# A Minibinder for the *Nardonella* Ribosomal Protein uL13: Mutations at the Interface

One tyrosine dominated the site studied here. It stood on a helix of the target, the large ribosomal subunit protein uL13 from *Nardonella*, and offered a broad aromatic face with a polar hydroxyl at its edge. The binder was a 77-residue helical minibinder. All structures and outcomes below were computed, not measured; each verdict on binding is a prediction that rests on a score of a modelled interface.

Target sequence: MLLNKKVIRKWYLLDAENKNLGRISTLISLILQGKNKSEYSSNIDVGDYIVLINAKKIKVTGNKFNNKIYYKHTGYIGNLKKYCFKDIMQKNPKYIIIHSIKGMLPKNKLQNIFIKKLKIFLDSNHTYKNIKFNILDIN

Starting binder sequence: DEEKEEKEDREFMKELRKQMRINIRIAAKLGLKKEVRRLRKALKEESPMKAFDTFMAVMPATDAAEAAVAAEARHHQ

Predicted structure:
């Protein structure tokens, strides 16, 4: 019996460079929820923190966003869709990443709590210098 | 760092609003009145996350309508 047991949370460091958005979002969603932990419960947040670096270098393939076609000038297929997604990604991929992960999280009151544990940095320079990270290695 | 993040958000919003304006024109030509209203409201949104969520929510209807028009054109060749 552990009436006042404190949830122990780990910190993971994850490098987004050349990682597929969908695959990395799946992993992040599992860790943020704590589904990888034996103490997982759907009504209690036991998830861990993730610091994601190099978000600008994330790889996006097969995304519906890439298939957007602008009707007016483009009986000529594909060009504007690819430009549109690339332009948004170049400015700040943070919101695309958060959007992808939200789509894999349960739509409940814990969702915002899960998202707050994810810290996204566009380059390799993050602000969590005094934390002992568990390094996530994904191919 | 805070100044850099604010600049990145402003540039993101500038590009997002550009894409929303393009999509408003497309949605209007396709008769998608609901999507036009949602995108015009999102143009006034100051929260980058809320504006982006709206943009992504509208995209499937616009994409489906464009695909239907393209398929019809190929059928008439």
């Amino acid at each position: 019996m552990l009436l006042n047991k404190k949830v122990i949370r780990k910190w993971y460091l994850l490098d987004a460079e050349n990682k597929n958005l969908g695959r990395i979002s799946t992993l992040i969603s599992l860790i943020l929820q704590g589904k990888n932990k034996s103490e997982y419960s759907s009504n209690i947040d036991v998830g861990d923190y993730i610091v994601l670096i190099n978000a600008k270098k994330i790889k996006v393939t097969g995304n519906k966003f890439n298939n957007k076609i602008y009707y007016k000038h483009t009986g000529y297929i594909g060009n504007l869709k690819k430009y549109c997604f690339k332009d948004i990604m170049q400015k700040n991929p943070k919101y695309i990443i958060i959007h992808s992960i939200k789509g894999m999280l349960p739509k409940n009151k814990l969702q915002n709590i899960f998202i707050k544990k994810l810290k996204i940095f566009l380059d390799s320079n993050h602000t969590y210098k005094n934390i002992k990270f568990n390094i996530l290695d994904i191919n | 760092d805070e100044e850099k993040e604010e600049k990145e958000d402003r540039e993101f919003m500038k590009e997002l609003r550009k894409q929303m304006r393009i999509n408003i024109r497309i949605a209007a030509k396709l008769g998608l009145k609901k999507e036009v209203r949602r995108l015009r409201k999102a143009l006034k949104e100051e929260s980058p996350m809320k504006a982006f969520d709206t943009f992504m929510a509208v995209m499937p209807a616009t994409d489906a309508a464009e695909a239907a028009v393209a398929a019809e054109a190929r059928h008439h060749q």

Residues are numbered sequentially along each chain. The tyrosine was the target's Y95. Around it lay nonpolar residues (I88, I96, I98), several lysines (K81, K91, K94, K102), the acidic D87, and the loop residues N92 and L122. Two binder helices covered this surface. From helix 1, F12 and D9 reached Y95, while K4 and E5 formed salt bridges with the target's D123 and K94. From helix 3, P48, M49 and F52 lay against Y95, and D53 paired with the target's K102 and H99. Each variant below was compared with the template, the best design up to that point.

## 1. D9->L and D53->Y

Both mutations replaced aspartates. D9, on helix 1, hydrogen-bonded to the target's Y95 and lay against its ring; D53, on helix 3, hydrogen-bonded to H99 and formed a salt bridge with K102. The pair was strongly disfavored by the calculation, and the template was kept. The model gave no reliable placement for either new side chain. Losing two negative charges, one of them paired with a lysine, probably hurt, but the shares could not be separated.

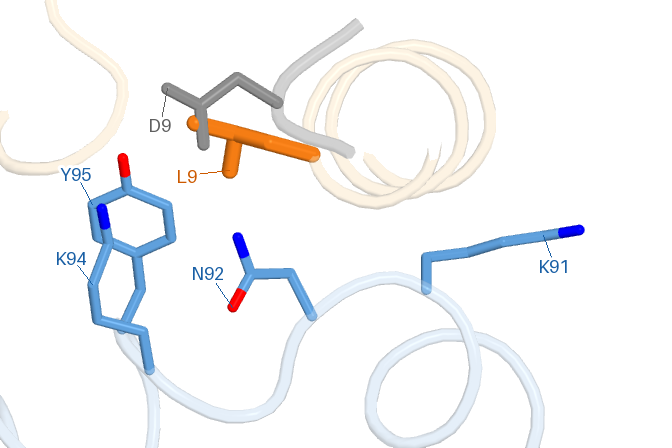
Close-up of binder mutation D9->L, laid onto the earlier design's pose, with the old side chain in gray, the new one in orange and target residues K91, N92, K94 and Y95 in blue. Dashes in these pictures mark polar contacts in a single prediction; the description keeps to bonds found in a majority of the models.

## 2. N23->S

N23, in the second half of helix 1, hydrogen-bonded to the target's K68. Predicted affinity was essentially unchanged by the shorter serine, and the template stayed as it was. S23 made no lasting contact with the target, which suggests that the lost hydrogen bond had contributed little.

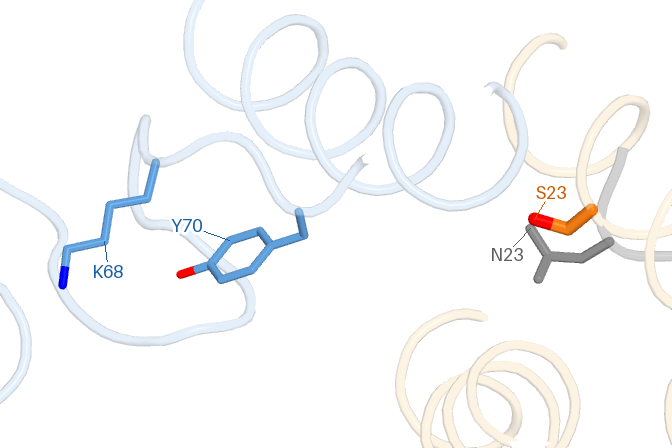
Close-up of binder mutation N23->S near target residues K68 and Y70.

## 3. I22->M

I22, one position earlier on helix 1, had no lasting contact with the target. Its replacement by methionine was predicted to be neutral, so the template was retained. M22 touched the target's K81, and the neighboring binder residue I26 came to rest on L80. Both side chains at position 22 were nonpolar, which may be why the exchange mattered so little.

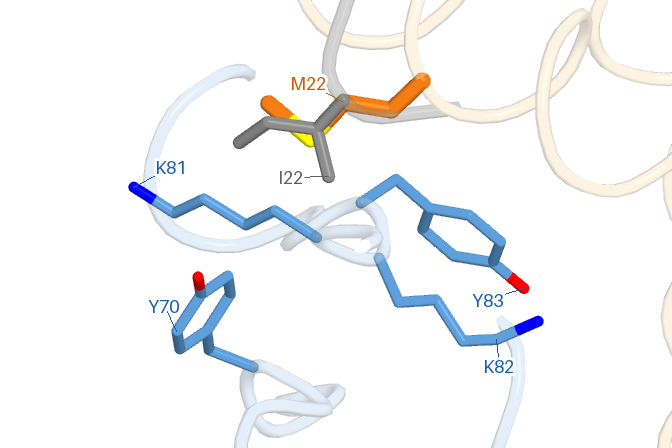
Close-up of binder mutation I22->M near target residues Y70, K81, K82 and Y83.

## 4. D63->N

D63, on helix 3, only grazed the target's K68. No real change in affinity was expected from the mutation, and the template was not replaced. The binder shifted in the model, and N63 hydrogen-bonded to the target's K82. That new bond may have offset the loss of a negative charge in a lysine-rich area.

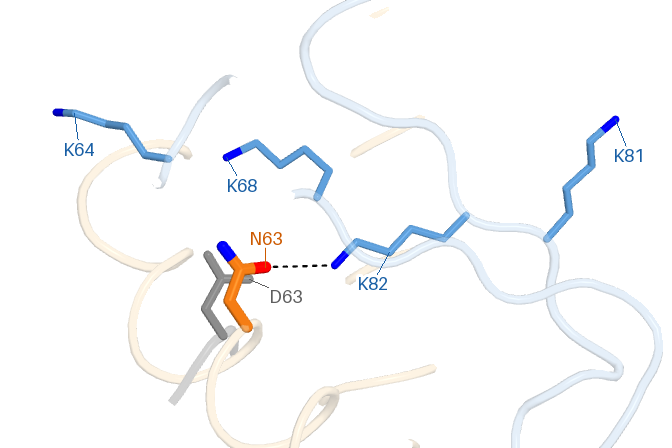
Close-up of binder mutation D63->N near target residues K64, K68, K81 and K82.

## 5. E11->N and Q19->H

Both positions were on helix 1. E11 sat at the margin, just reaching the target's K91, whereas Q19 lay against I88. Together the mutations left predicted affinity about level, and the template stood. N11 remained marginal. H19 touched the target's Y70, Y83, C84, F85 and I88, and its side chain hydrogen-bonded to the backbone of C84; N23 also met Y70. At the start of the helix, however, K4 lost its salt bridge with D123 and E8 its contact with L122, which may have cancelled the gains.

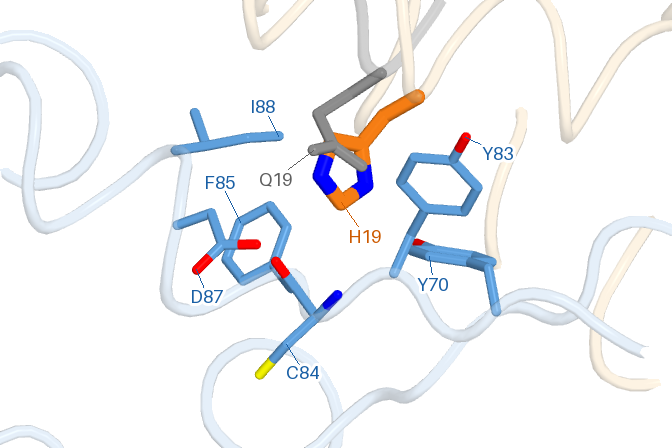
Close-up of binder mutation Q19->H near target residues Y70, Y83, C84, F85, D87 and I88.

## 6. P48->D

P48, on helix 3, rested against the target's Y95. The calculation neither favored nor disfavored aspartate here, and the template was kept. D48 still touched Y95 after a shift of the binder. M13 gained contact with Y95 and M56 with I96, while the K4 salt bridge to D123, the E8 contact with L122 and the D9 hydrogen bond to Y95 all disappeared. The surviving contact with Y95 may explain part of the tolerance.

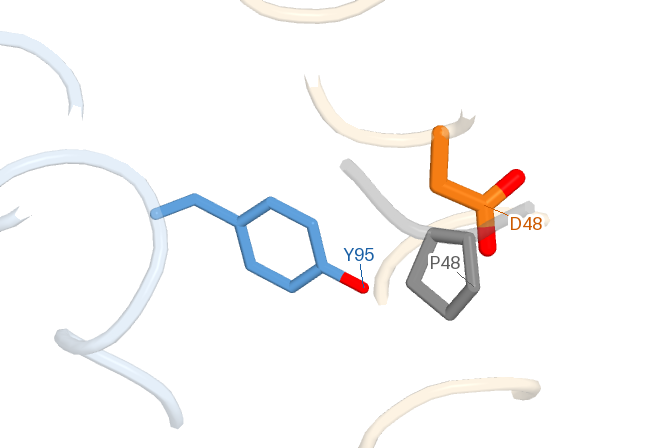
Close-up of binder mutation P48->D beside target residue Y95.

## 7. E11->K and Q19->H

This variant repeated Q19->H, again removing a glutamine that touched the target's I88, but gave the marginal E11 a positive charge. No meaningful gain or loss was predicted, and the template remained in place. K11 still only skimmed K91. H19 met Y70, C84 and I88 and kept the side-chain hydrogen bond to the C84 backbone, while the K4 and E8 contacts with D123 and L122 were lost once more. Position 11 was probably too peripheral for its charge to matter much.

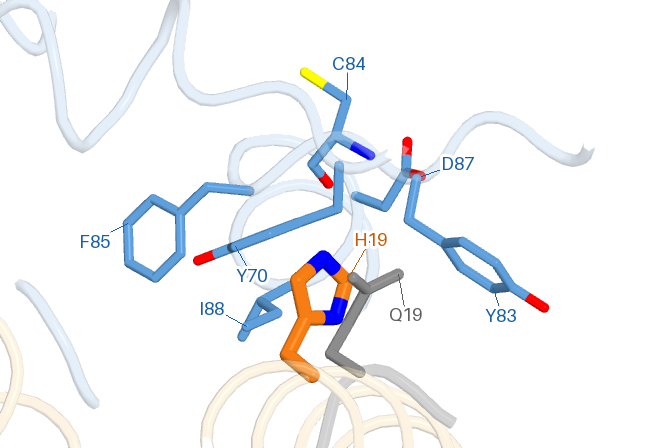
Close-up of binder mutation Q19->H near target residues Y70, Y83, C84, F85, D87 and I88.

## 8. D1->K and F55->H

D1, in the loop at the binder's start, came close to the target's T127, and F55, on helix 3, lightly met I88. This pair was predicted to diminish binding, and the template was retained. Neither new residue was placed with confidence, so the contacts do not explain the result. Histidine is more polar than phenylalanine, which may have suited the surroundings of I88 less well.

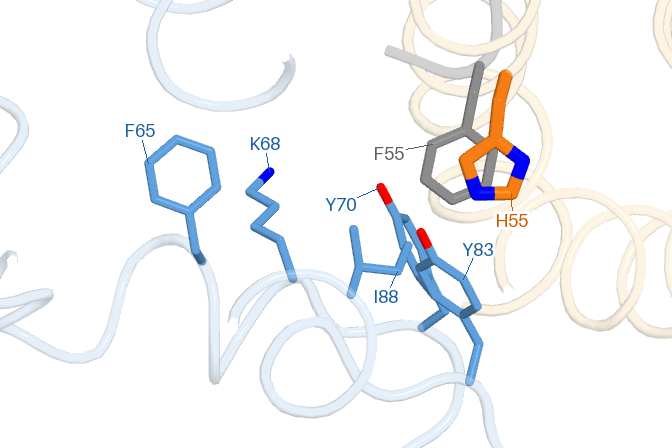
Close-up of binder mutation F55->H near target residues F65, K68, Y70, Y83 and I88.

## 9. E15->Y and K29->Y

E15, in the middle of helix 1, touched the target's D87, I88 and K91, with its negative charge close to that of D87. K29, near the end of the helix, had no lasting contact. Predicted affinity held steady, and the template did not change. Y15 kept all three contacts, and Y29 reached the target's Y76 and I77. As the binder shifted, F55 and M59 met Y83 and D63 formed a salt bridge with K82, but K4 lost D123, E8 lost L122 and D9 lost its packing on Y95. Removing the like charge beside D87 may have helped, only to be offset by those losses.

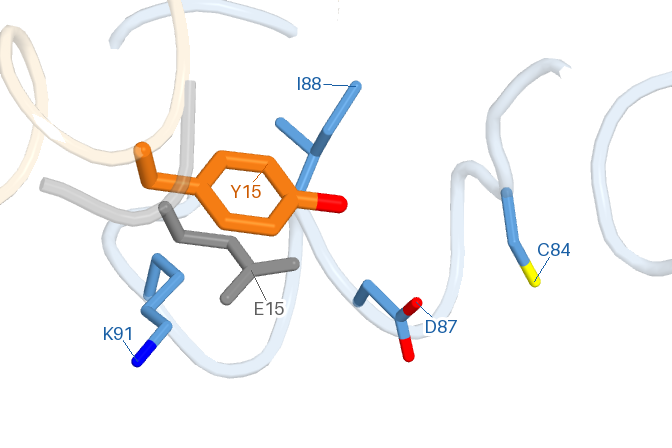
Close-up of binder mutation E15->Y near target residues C84, D87, I88 and K91.

## 10. E8->M

E8, near the start of helix 1, lay against the target's L122. Its replacement by methionine was favored by the calculation, and M8 entered the template. M8 touched both N92 and L122; F12 also met K91, and F55 met I88, although the K4 salt bridge with D123 was lost. An uncharged, nonpolar side chain probably suited L122 well.

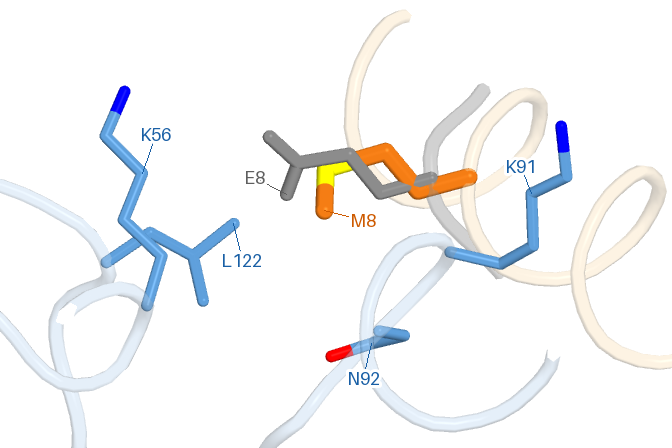
Close-up of binder mutation E8->M near target residues K56, K91, N92 and L122.

## 11. F12->K and N23->D

F12, on helix 1, was in contact with the target's I88, K91, N92 and Y95, while N23 now had no lasting contact. A large predicted loss followed, and the template kept both original residues. The model placed neither new side chain reliably. Lysine lacks an aromatic ring and would bring positive charge near K91, a likely reason for the loss, though N23->D was not tested separately.

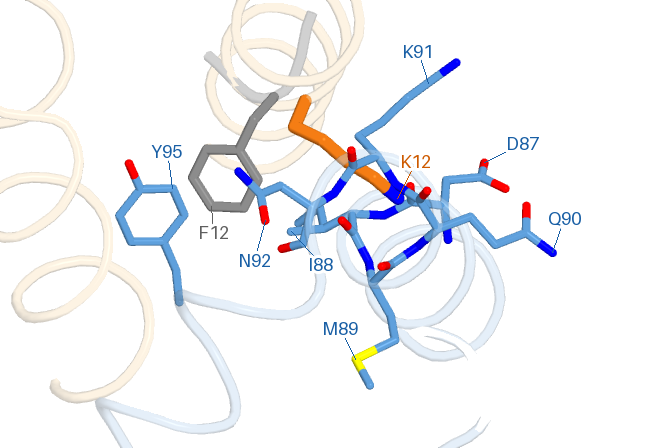
Close-up of binder mutation F12->K, laid onto the earlier design's pose, near target residues D87, I88, M89, Q90, K91, N92 and Y95.

## 12. Q19->L and N23->S

Q19 lay against the target's C84 and I88; N23, one turn further along helix 1, had no lasting contact. The calculation predicted a gain for the two mutations together, and both joined the template. L19 touched K81, C84, F85 and I88, while S23 just reached K81. The binder shifted so that I22 and I26 met K81 and T62 hydrogen-bonded to it, at the cost of M8's contact with N92 and D9's contacts with N92 and Y95. Leucine's nonpolar side chain probably suited this patch better than glutamine's polar one; N23->S alone had been neutral in an earlier template.

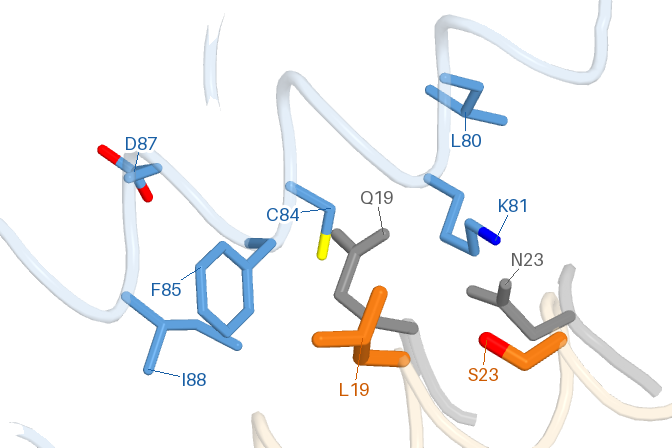
Close-up of binder mutations Q19->L and N23->S near target residues L80, K81, C84, F85, D87 and I88.

## 13. K29->R

K29, towards the end of helix 1, had no lasting contact with the target. Arginine in its place was expected to make no difference, and the template kept its lysine. R29 only brushed the target's I77. The charge was the same and the contact slight, which fits the neutral result.

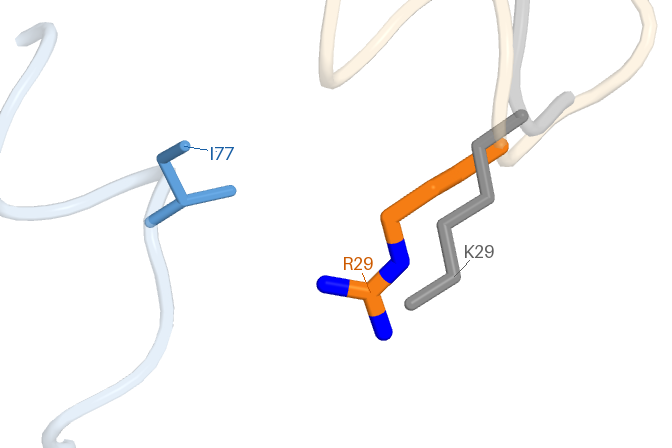
Close-up of binder mutation K29->R near target residue I77.

## 14. L19->Q and M49->E

The first mutation restored glutamine where L19 covered the target's K81, C84, F85 and I88. The second altered M49, on helix 3, which lay against Y95, I98 and H99. Predicted affinity decreased greatly, and the template was left alone. Q19 kept only C84 and I88. E49 kept Y95 and I98 and gained a salt bridge with K102, but lost H99. M8 and D9 regained contacts with N92, and D9 with Y95, while T62 and E66 lost their polar contacts with K81. Polar groups in two largely nonpolar contacts probably outweighed the new salt bridge.

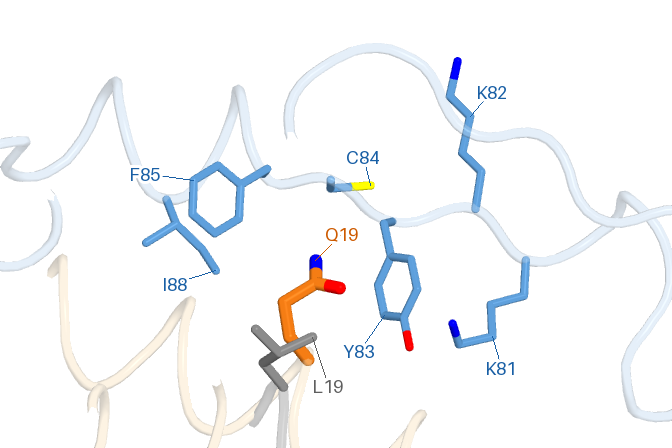
Close-up of binder mutation L19->Q near target residues K81, K82, Y83, C84, F85 and I88.

## 15. L19->W and D53->Y

Here L19, with its contacts to the target's K81, C84, F85 and I88, became a larger aromatic residue, and D53 again lost the charge that paired with K102. The combination was heavily disfavored by the calculation, so neither mutation was adopted. W19 met I77, L80, Y83, C84 and D87 and hydrogen-bonded to D87, and K18 formed a salt bridge with D87. Elsewhere D9 met Y95 and E15 met K91, but I22 lost L80 and K81, I26 lost K81, and Y53 barely reached H99. The missing D53 salt bridge is a plausible cause, as in the first variant, though D53->Y was never tested alone.

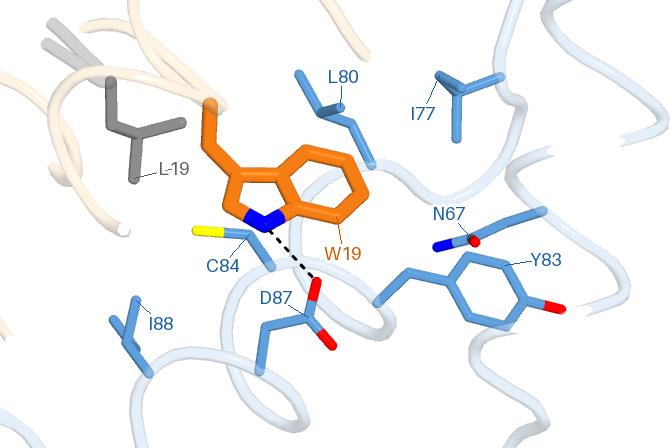
Close-up of binder mutation L19->W near target residues N67, I77, L80, Y83, C84, D87 and I88.

## 16. L16->E and D63->M

L16, on helix 1, was just within reach of the target's I88, and D63, on helix 3, now formed a salt bridge with K81. The two mutations were predicted to reduce affinity sharply, and the template was unchanged. No reliable placement was obtained for either residue. One mutation set a charge near a nonpolar residue and the other removed a charge that paired with a lysine; either could have contributed.

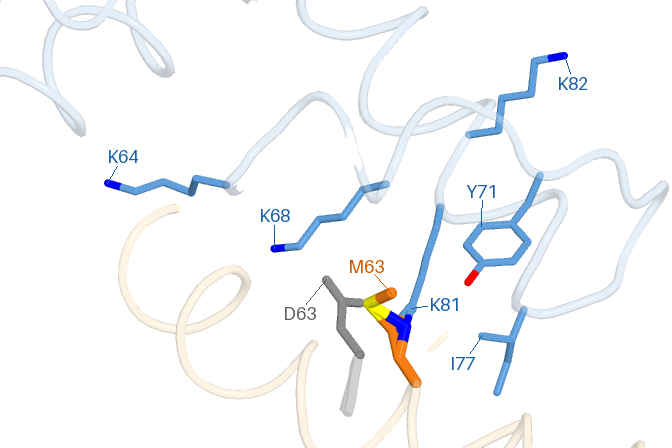
Close-up of binder mutation D63->M near target residues K64, K68, Y71, I77, K81 and K82.

## 17. L19->T and T62->V

L19 still covered the target's K81, C84, F85 and I88, and T62, on helix 3, hydrogen-bonded to K81. Replacing both was expected to reduce affinity, and the template was preserved. T19 touched only Y83, and V62 had no lasting contact. M8 and D9 regained N92, and D9 also Y95, but I22 lost L80 and K81 and I26 lost K81. Threonine's smaller, more polar side chain probably filled the patch less well, although the loss of the T62 hydrogen bond may also have counted.

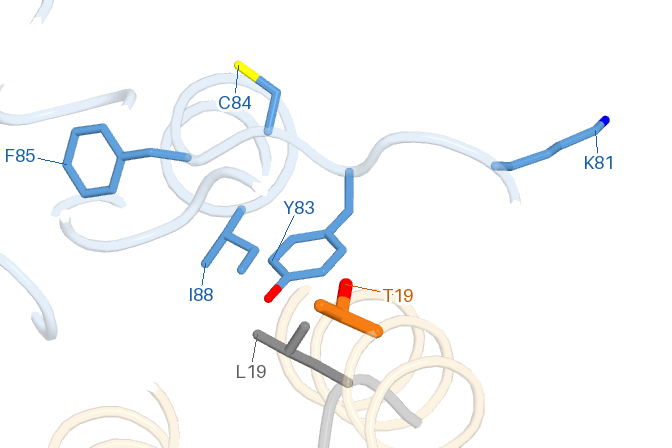
Close-up of binder mutation L19->T near target residues K81, Y83, C84, F85 and I88.

## 18. I26->D and R74->F

I26, late in helix 1, lay against the target's K81, and R74, near the end of helix 3, skimmed Y70. A severe loss was predicted for the pair, and the template kept I26 and R74. D26 only grazed K81, F74 had no lasting contact, and the T62 hydrogen bond to K81 vanished. Aspartate offers less nonpolar surface than isoleucine, but these modest changes do not fully explain so large a drop.

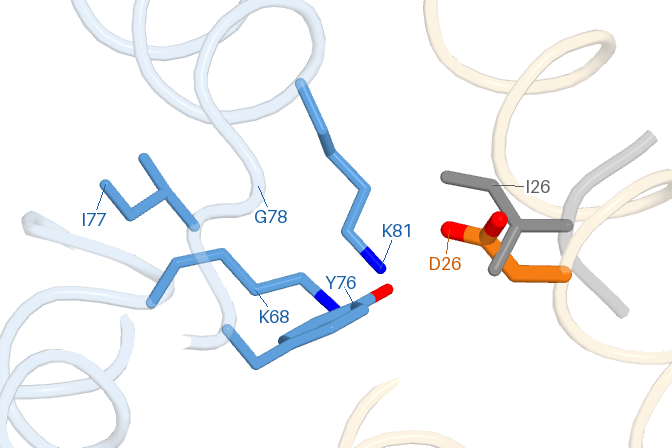
Close-up of binder mutation I26->D near target residues K68, Y76, I77, G78 and K81.

## 19. M8->E and E15->R

The first mutation returned position 8, where M8 touched the target's L122, to its original glutamate. The second reversed the charge of E15, which lay against I88. Together they were predicted to boost binding, and both were carried into the template. R15 touched D87, I88 and K91 and formed a salt bridge with D87, despite the like charge of K91 nearby. E8 kept L122, and its backbone hydrogen-bonded to N92. K4 regained its salt bridge with D123, D9 met Y95 and L16 met I88, while M56 lost F85. The opposite charges of R15 and D87 offer a likely reason, but the share owed to M8->E is unknown.

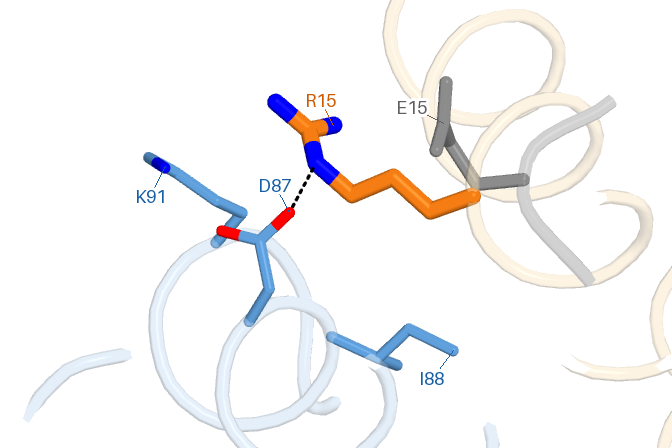
Close-up of binder mutation E15->R near target residues D87, I88 and K91.

## The final design

This last variant was the best design overall, with a large predicted improvement over the start and a confidently modelled interface. It differed from the starting binder by E15->R, Q19->L and N23->S, since position 8 had returned to glutamate.

Final binder sequence: DEEKEEKEDREFMKRLRKLMRISIRIAAKLGLKKEVRRLRKALKEESPMKAFDTFMAVMPATDAAEAAVAAEARHHQ

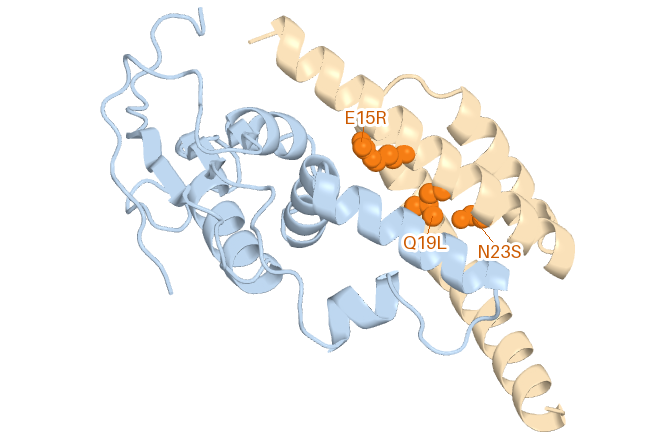
The whole final complex, with the target in pale blue, the binder in pale orange and the side chains that differ from the start as orange spheres.

## What this target wants from a binder

The predictions favored a nonpolar core bordered by matched charges. At the center, F12, M49 and F52 of the binder surrounded the target's Y95. Lysine at 12 and glutamate at 49 each appeared in a strongly disfavored pair, so an aromatic residue and a nonpolar one are the safer choices there; F52 was never varied. Position 19 favored leucine against K81, C84, F85 and I88. Histidine was neutral in two pairs, while glutamine, threonine and tryptophan all accompanied losses, each alongside a second mutation. Further along helix 1, nonpolar residues at 22 and 26 suited I77 and K81: methionine was tolerated at 22, whereas aspartate at 26 belonged to a disfavored pair.

At the border, the predictions favored negative side chains facing the target's lysines. D53 opposite K102 is best kept, as both pairs that removed it were strongly disfavored. D63 faced K81 in the final design; asparagine there was neutral in the starting context, but methionine came with a large loss. Beside D87, arginine at 15 appeared in a favored pair, and tyrosine there was tolerated. Position 8 accepted both glutamate and methionine against L122, depending on context. Positions 11, 29 and 48 tolerated change and offer room for other needs.

The main things to avoid, on these predictions, are charges placed in the nonpolar core and the removal of acidic residues that pair with lysines. Most of the losses came from paired mutations, so testing them singly would show which residue was responsible.